# Side-chain swaps in a nanobody against a Bradyrhizobium DUF6894 protein

The target was a DUF6894 domain-containing protein from Bradyrhizobium, possibly just one domain of it. Its site combined a helical face, neighbouring strands and a loop, with acidic, basic and nonpolar side chains.

Target sequence: MARYYFDTHNGKLVRDDVGIECDSFQSVRAQAAAGLADFARDIVPSAKWREMAIRVRDDQGKPVMQAILRFEIRQP

Starting binder, a 122-residue nanobody: QVQLQESGGGLVQAGGSLRLSCAASGTSLSLYAVGWYRQAPGKERELVASITKEGGTNYADSVKGRFTISRDNAKNTVYLQMNSLKPEDTAVYYCAVARRWLLRGAEDVDYWGQGTQVTVSS

Modelled complex:
Amino acid sequence: MARYYFDTHNGKLVRDDVGIECDSFQSVRAQAAAGLADFARDIVPSAKWREMAIRVRDDQGKPVMQAILRFEIRQP
Amino acid sequence: QVQLQESGGGLVQAGGSLRLSCAASGTSLSLYAVGWYRQAPGKERELVASITKEGGTNYADSVKGRFTISRDNAKNTVYLQMNSLKPEDTAVYYCAVARRWLLRGAEDVDYWGQGTQVTVSS
């Protein structure tokens, strides 16, 4: 088990001061993916573009992963 | 309709242990972030422990190393194992669930249990 901190960007930066205990790096990936999926539920119908991200830090503050979701409507 | 039933509270001497259970009906708990909150007299409800649907956990600093949150998918139940109990742990404990990725504040909760009293005597 190790603690990881999940800073989120969904219109603004929200720093994670609490963290989540994860038992593997695969679990860290699952948390980041779940967070982005949760943000995607809130994309409004009029949006043409959105970028949402989760940046993961270890207990020493070092970045270890970044997950990014980009939504874009394009005309052919 | 989601319903939550807590059990396992009671009176225990300092240094003792209790295991709280939160059984859900009307849904699968695997679809929710689940948390345990507590409220002591004259204080606000505070998050004690939580588990995401992906199994990530967090704990309040005051309970780290003493409390463990876990789940049993076969029984649709989440547990709080409370060891090395102190008089300051005395409170009503509430099970809570949310459809969001994780629980943060009480305002994020979709459904609350009725609460179970835990009393730790000196």

Residues are numbered sequentially along each chain, with no antibody numbering scheme. All structures and binding outcomes here were computed, and none has experimental support.

## G55→K, T57→G and R100→L

In the binder's CDR2, G55 grazed the target's Q31, and T57 made a backbone-to-backbone hydrogen bond with its E21. In CDR3, R100 formed a salt bridge with the target's D38. Under this variant, interaction with the target was predicted to be essentially unaffected, and the starting design stayed.

K55 still grazed Q31, and G57 kept the backbone bond, which needs no side chain. L100 only brushed the target's D38 and F39, but the binder's K53 now paired with D38, perhaps offsetting the lost bridge.

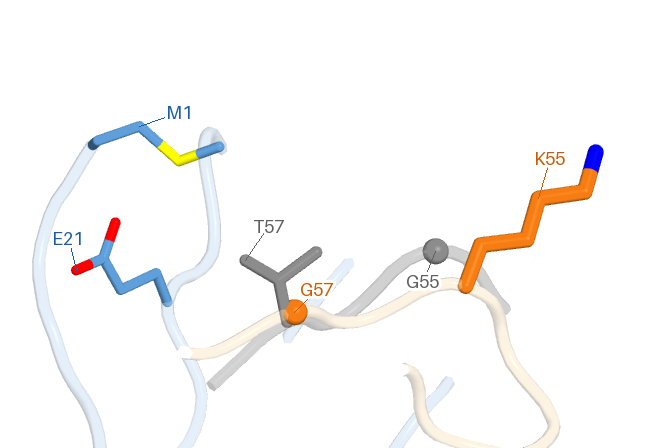
T57→G and G55→K with the target's M1 and E21, showing old side chains in gray, new ones in orange and target residues in blue. Throughout, dashed lines are the polar contacts of just the one model drawn; the text goes by what most predictions agree on, which may be fewer bonds.

## T57→N

This swap changed only the CDR2 threonine whose backbone bonded to the target's E21. Its predicted effect on binding, judged against the best design so far, was neutral, so it was not kept.

N57 preserved that bond, and the binder's N58 gained hydrogen bonds to the backbone of the target's V18 and G19. Position 57 seemed to contribute mainly through its backbone.

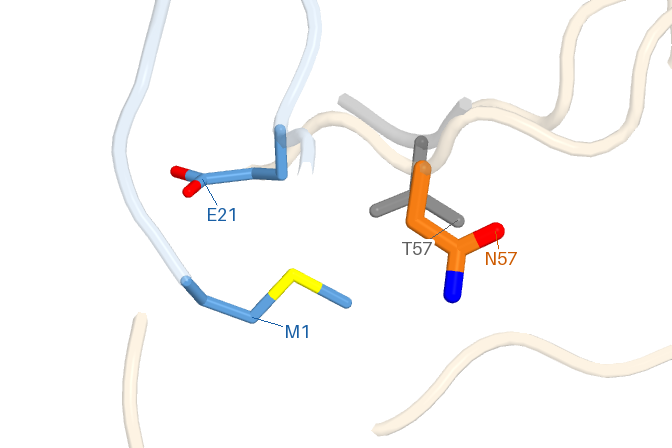
T57→N with the target's M1 and E21.

## R104→E

The binder's R104, in CDR3, had no steady contact with the target. With glutamate there, the binder was predicted to bind more loosely.

The complex could not be modelled reliably, and no lost contact explained why. Possibly the added negative charge suited this acidic site poorly.

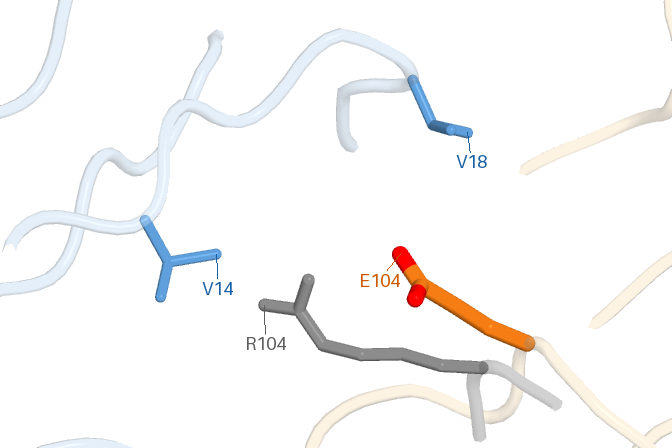
R104→E laid onto the earlier design's pose, with the target's V14 and V18.

## T52→H

The binder's T52, in CDR2, lay against the target's Q31 and hydrogen-bonded to it. Under the T52→H variant, interaction was predicted to be disfavoured.

No dependable binding position emerged. The histidine ring may have been too bulky for the space threonine occupied.

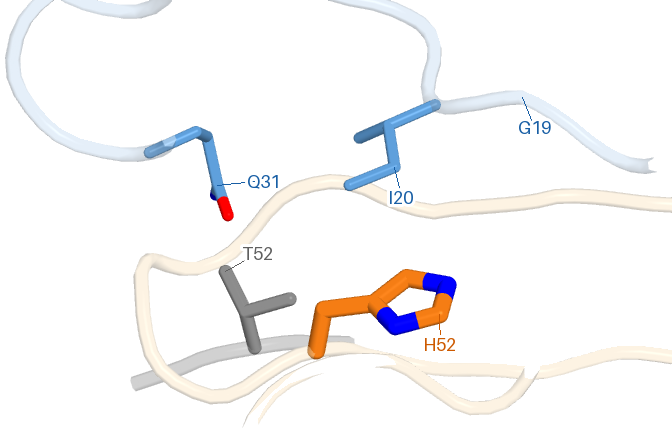
T52→H with the target's G19, I20 and Q31.

## T52→I, R100→L and W101→Y

The binder's T52 bonded to the target's Q31, and R100 to its D38. W101, in CDR3, nestled among the target's F6, I20, Q31, A34, G35, D38 and I54, and also hydrogen-bonded to Q31. The predicted effect of the three swaps was a reduction in binding.

The variant's placement was uncertain. Losing the tryptophan's broad contact was a plausible cause, but the swaps could not be separated.

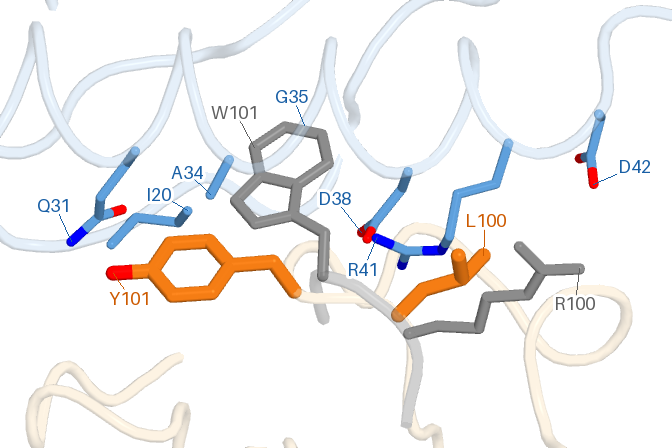
W101→Y and R100→L with target residues including I20, Q31 and D38.

## E54→L, T57→S and L102→G

The binder's E54 rested on the target's helical A30 and A34, T57 bonded to the backbone of its E21, and L102, in CDR3, leaned on its I20. This variant was predicted to hold the target more loosely.

It had no trustworthy modelled complex. Glycine removes a packing side chain and loosens a loop, though either CDR2 swap could also have contributed.

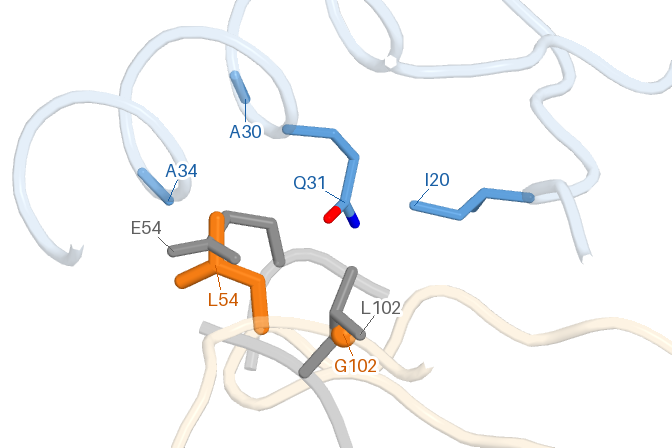
E54→L and L102→G with the target's I20, A30, Q31 and A34.

## T52→I, R99→K and R100→K

The binder's T52 contacted the target's Q31, R99 made a backbone hydrogen bond to its R41, and R100 paired with its D38. Under this variant, interaction was predicted to be disfavoured.

No clear docking arrangement was found. The lysines preserved charge, while isoleucine added bulk and removed a hydroxyl. That made T52→I a suspect, although it was never tested alone.

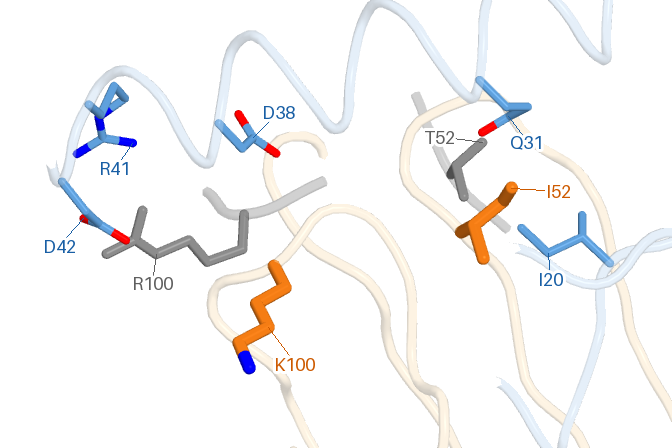
T52→I and R100→K with target residues including Q31, D38 and R41.

## W101→Y

This swap changed only the tryptophan lying between the target's helix and its strand residues F6, I20 and I54. The computed effect, against the best design so far, was a reduction in binding.

The interface could no longer be placed with confidence. Tyrosine is aromatic too, but its smaller ring probably could not reproduce the indole's packing and hydrogen bonding.

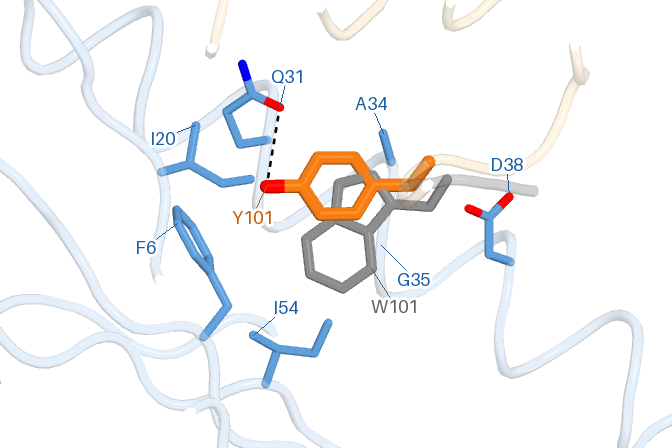
W101→Y with target residues including F6, I20, Q31 and I54.

## T57→D

The binder's T57 met the target's E21 backbone to backbone. With aspartate in its place, binding was predicted to be looser.

The model gave no reliable complex. Since uncharged asparagine, of similar shape, had been tolerated, repulsion from E21 was a likely reason.

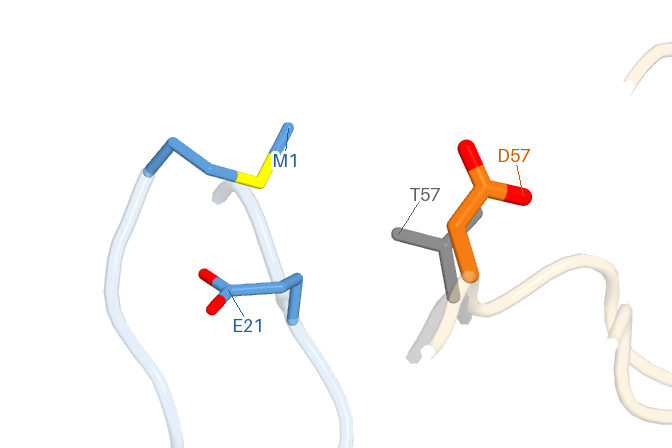
T57→D with the target's M1 and E21.

## G56→R

The binder's G56, in CDR2, lightly touched the target's I20, E21 and Q31. Under the G56→R variant, interaction was predicted to be disfavoured.

Its position on the target was unresolved. Arginine may have lacked room, or the loop may have needed a backbone shape that favours glycine.

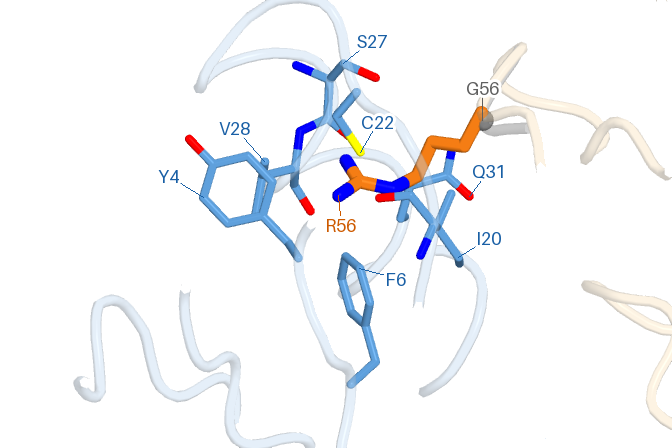
G56→R laid onto the earlier design's pose, with target residues including F6, I20 and Q31.

## T52→S

This swap removed a methyl group from the threonine that touched and hydrogen-bonded to the target's Q31. Its predicted effect on binding was an improvement, and the variant became the best design so far.

S52 only skimmed the target's I20 and Q31, and the binder's W101 lost its contact with F6 and its bond to the Q31 side chain. Elsewhere, the binder's L47 settled against the target's V18, K53 paired with D38, and N58 reached R3. The smaller residue may have let the whole nanobody seat differently.

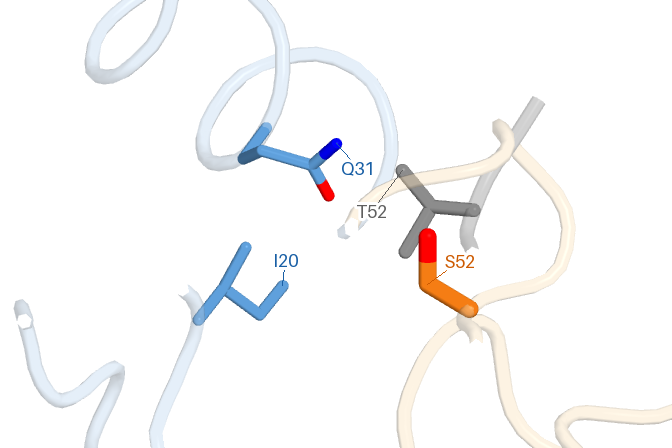
T52→S with the target's I20 and Q31.

## S52→Y

The binder's new S52 sat at the edge of contact with the target's I20 and Q31. With tyrosine there, binding was predicted to be far looser.

No credible complex was modelled. As with histidine, the likely problem was a ring in a cramped position.

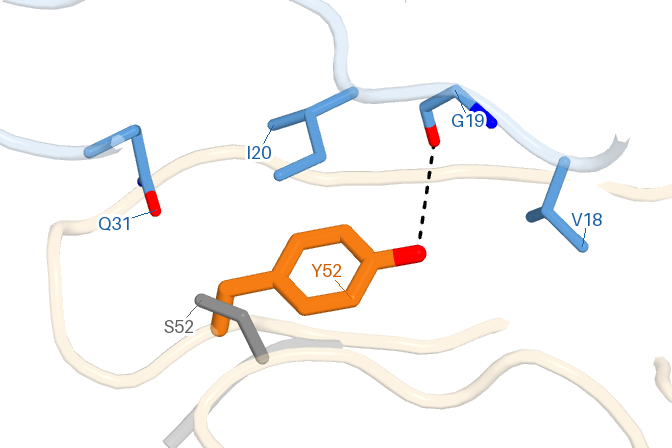
S52→Y with the target's V18, G19, I20 and Q31.

## N58→W, L103→V and R104→I

In the best design so far, N58 in CDR2 touched the target's R3, V18 and G19, hydrogen-bonding to R3 and the V18 backbone. L103 grazed the target's D16 and V18. R104 now bonded to its T8, lay against V14 and D16, and paired backbones with D17. Under this variant, interaction was predicted to be strongly disfavoured.

The binder could not be placed reliably. Tryptophan may have disrupted N58's polar contacts, or the β-branched valine and isoleucine may have strained CDR3.

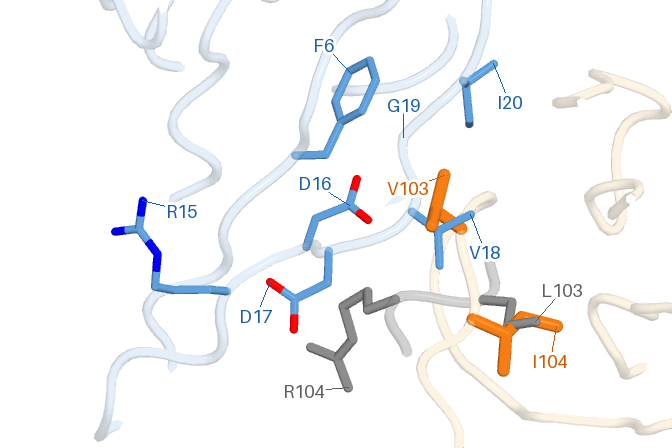
R104→I and L103→V laid onto the earlier design's pose, with target residues including D16, D17 and V18.

## N58→K, W101→F and R104→P

The binder's N58 bonded to the target's R3 and V18, and R104 to its T8 and D17. W101 contacted the target's T8, helical face and I54. The predicted effect of these swaps was a large reduction in binding.

The complex was again uncertain, and each swap offered a possible cause. Lysine brought positive charge towards the target's R3, phenylalanine lacked the indole's size and hydrogen-bond donor, and proline had no backbone NH to offer.

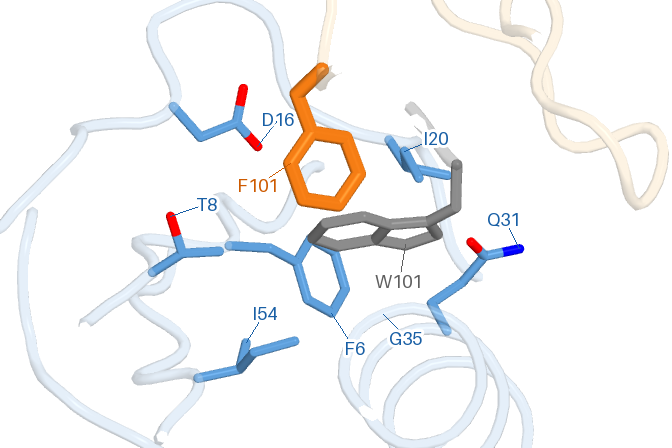
W101→F laid onto the earlier design's pose, with target residues including F6, T8, Q31 and I54.

## S52→T, L102→H and R104→L

The binder's S52 skimmed the target's I20 and Q31, L102 rested on its F6 and I20, and R104 lay along T8, V14, D16 and D17. This variant was predicted to bind more tightly and became the best design so far.

The restored T52 pressed against I20. H102 hydrogen-bonded to the target's D16 and spread across V18, G19 and I20. L104 lost the bond to T8 but kept the backbone pairing with D17 and fitted against T8, V14 and D16. The binder's W101 also regained F6 and the Q31 side-chain bond. Histidine and leucine plausibly suited this partly acidic, partly nonpolar loop, but no single swap could be credited.

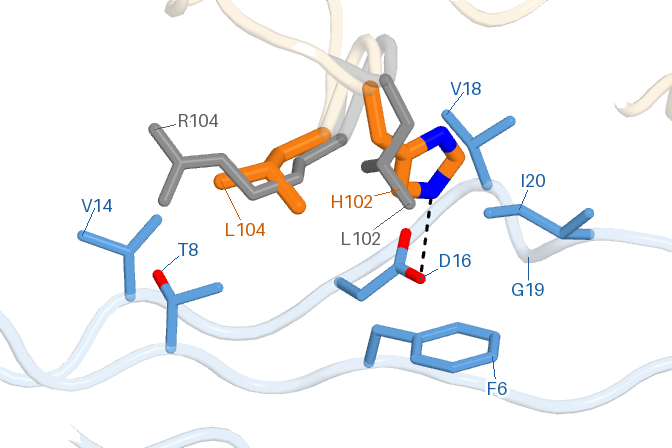
R104→L and L102→H with target residues including T8, V14, D16 and I20.

## R100→M

The binder's R100 now formed salt bridges with the target's D38 and D42 and lay against its F39. Under the R100→M variant, interaction was predicted to be about unchanged, so arginine stayed.

M100 kept only the F39 contact. The bridges may have added little, as is common when water competes for exposed charges.

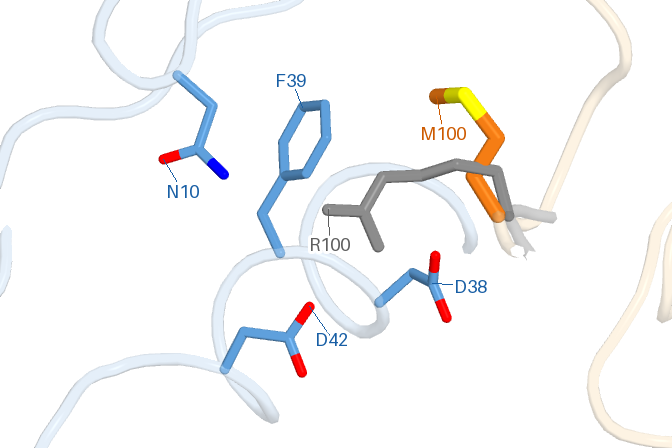
R100→M with the target's N10, D38, F39 and D42.

## D108→E

The binder's D108, in CDR3, just reached the target's V14. The computed effect of this swap on binding was an improvement, making it the best design so far.

E108 lay properly against V14. With the charge unchanged, the extra methylene probably supplied useful reach and nonpolar contact.

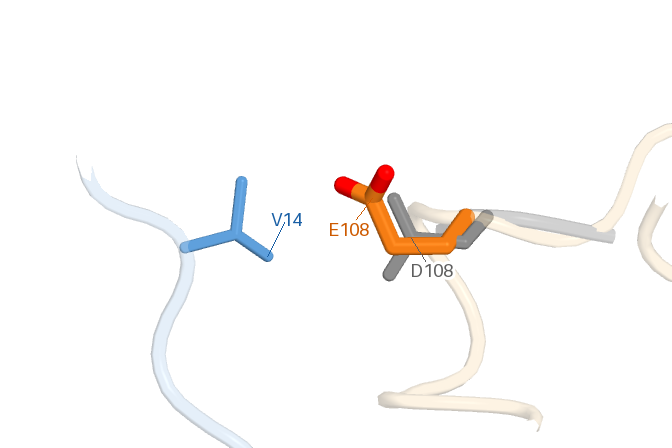
D108→E with the target's V14.

## R100→M with E108 in place

The binder's R100 still bridged to the target's D38 and D42 and touched its F39. With methionine there, the binder was predicted to bind about as well as the best design so far, which was retained.

M100 again contacted F39, while the binder's Y59 lost a backbone hydrogen bond to the target's E21. This supported the inference that position 100 did not need a charge.

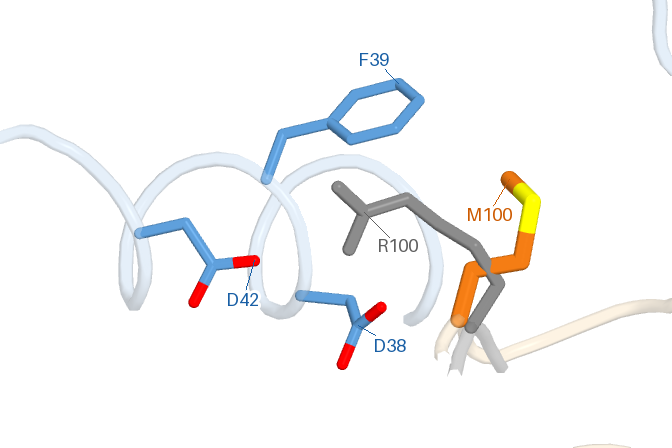
R100→M with the target's D38, F39 and D42.

## T52→E, R99→T and R100→S

The binder's T52 rested on the target's I20, R99 grazed its D38, and R100 engaged D38, F39 and D42. Under this variant, interaction was predicted to be strongly disfavoured.

No dependable complex emerged. Together the swaps made the binder more negative against an acidic site, enlarged position 52 and shortened the side chain reaching F39. Any of these might have mattered.

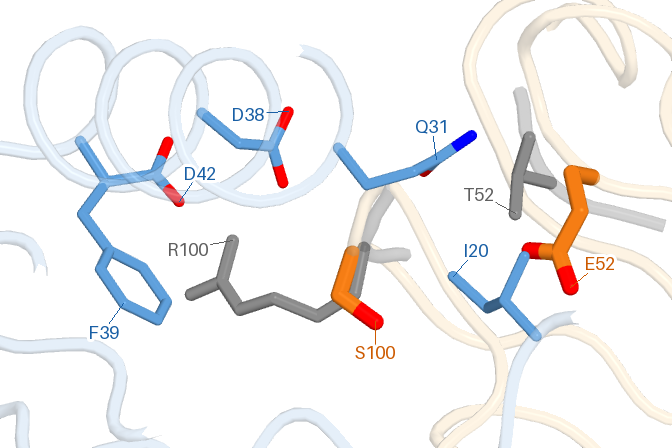
R100→S and T52→E with the target's I20, Q31, D38, F39 and D42.

## The resulting design

The overall best carried L102→H, R104→L and D108→E, with position 52 back at threonine. Its interface was confidently modelled, and it was predicted to bind far better than the starting design.

Final sequence: QVQLQESGGGLVQAGGSLRLSCAASGTSLSLYAVGWYRQAPGKERELVASITKEGGTNYADSVKGRFTISRDNAKNTVYLQMNSLKPEDTAVYYCAVARRWHLLGAEEVDYWGQGTQVTVSS

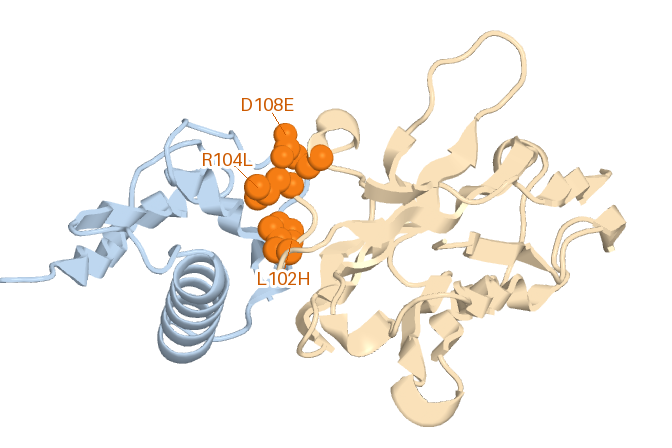
The whole final complex, with the target pale blue, the binder pale orange and side chains that differ from the start as orange spheres.

## What this target wants from a binder

The predictions favoured tryptophan at binder position 101, set between the target's helix and strands. They also favoured a CDR3 that followed the target's loop: histidine at 102 bonding to D16, leucine at 104 against T8 and V14, and glutamate at 108 reaching V14. Of those three, only the glutamate was tested alone. Position 100 did about equally well with arginine or methionine, both long enough to meet the target's F39.

In CDR2, the predictions favoured serine or threonine at 52, glycine at 56, and an uncharged residue at 57 pairing backbones with the target's E21. The best design also used N58 to bond to the target's R3 and V18, and K53 to pair with its D38.

The swaps the predictions argued against most directly were rings at 52, arginine at 56, tyrosine at 101, and acidic side chains at 57 or 104.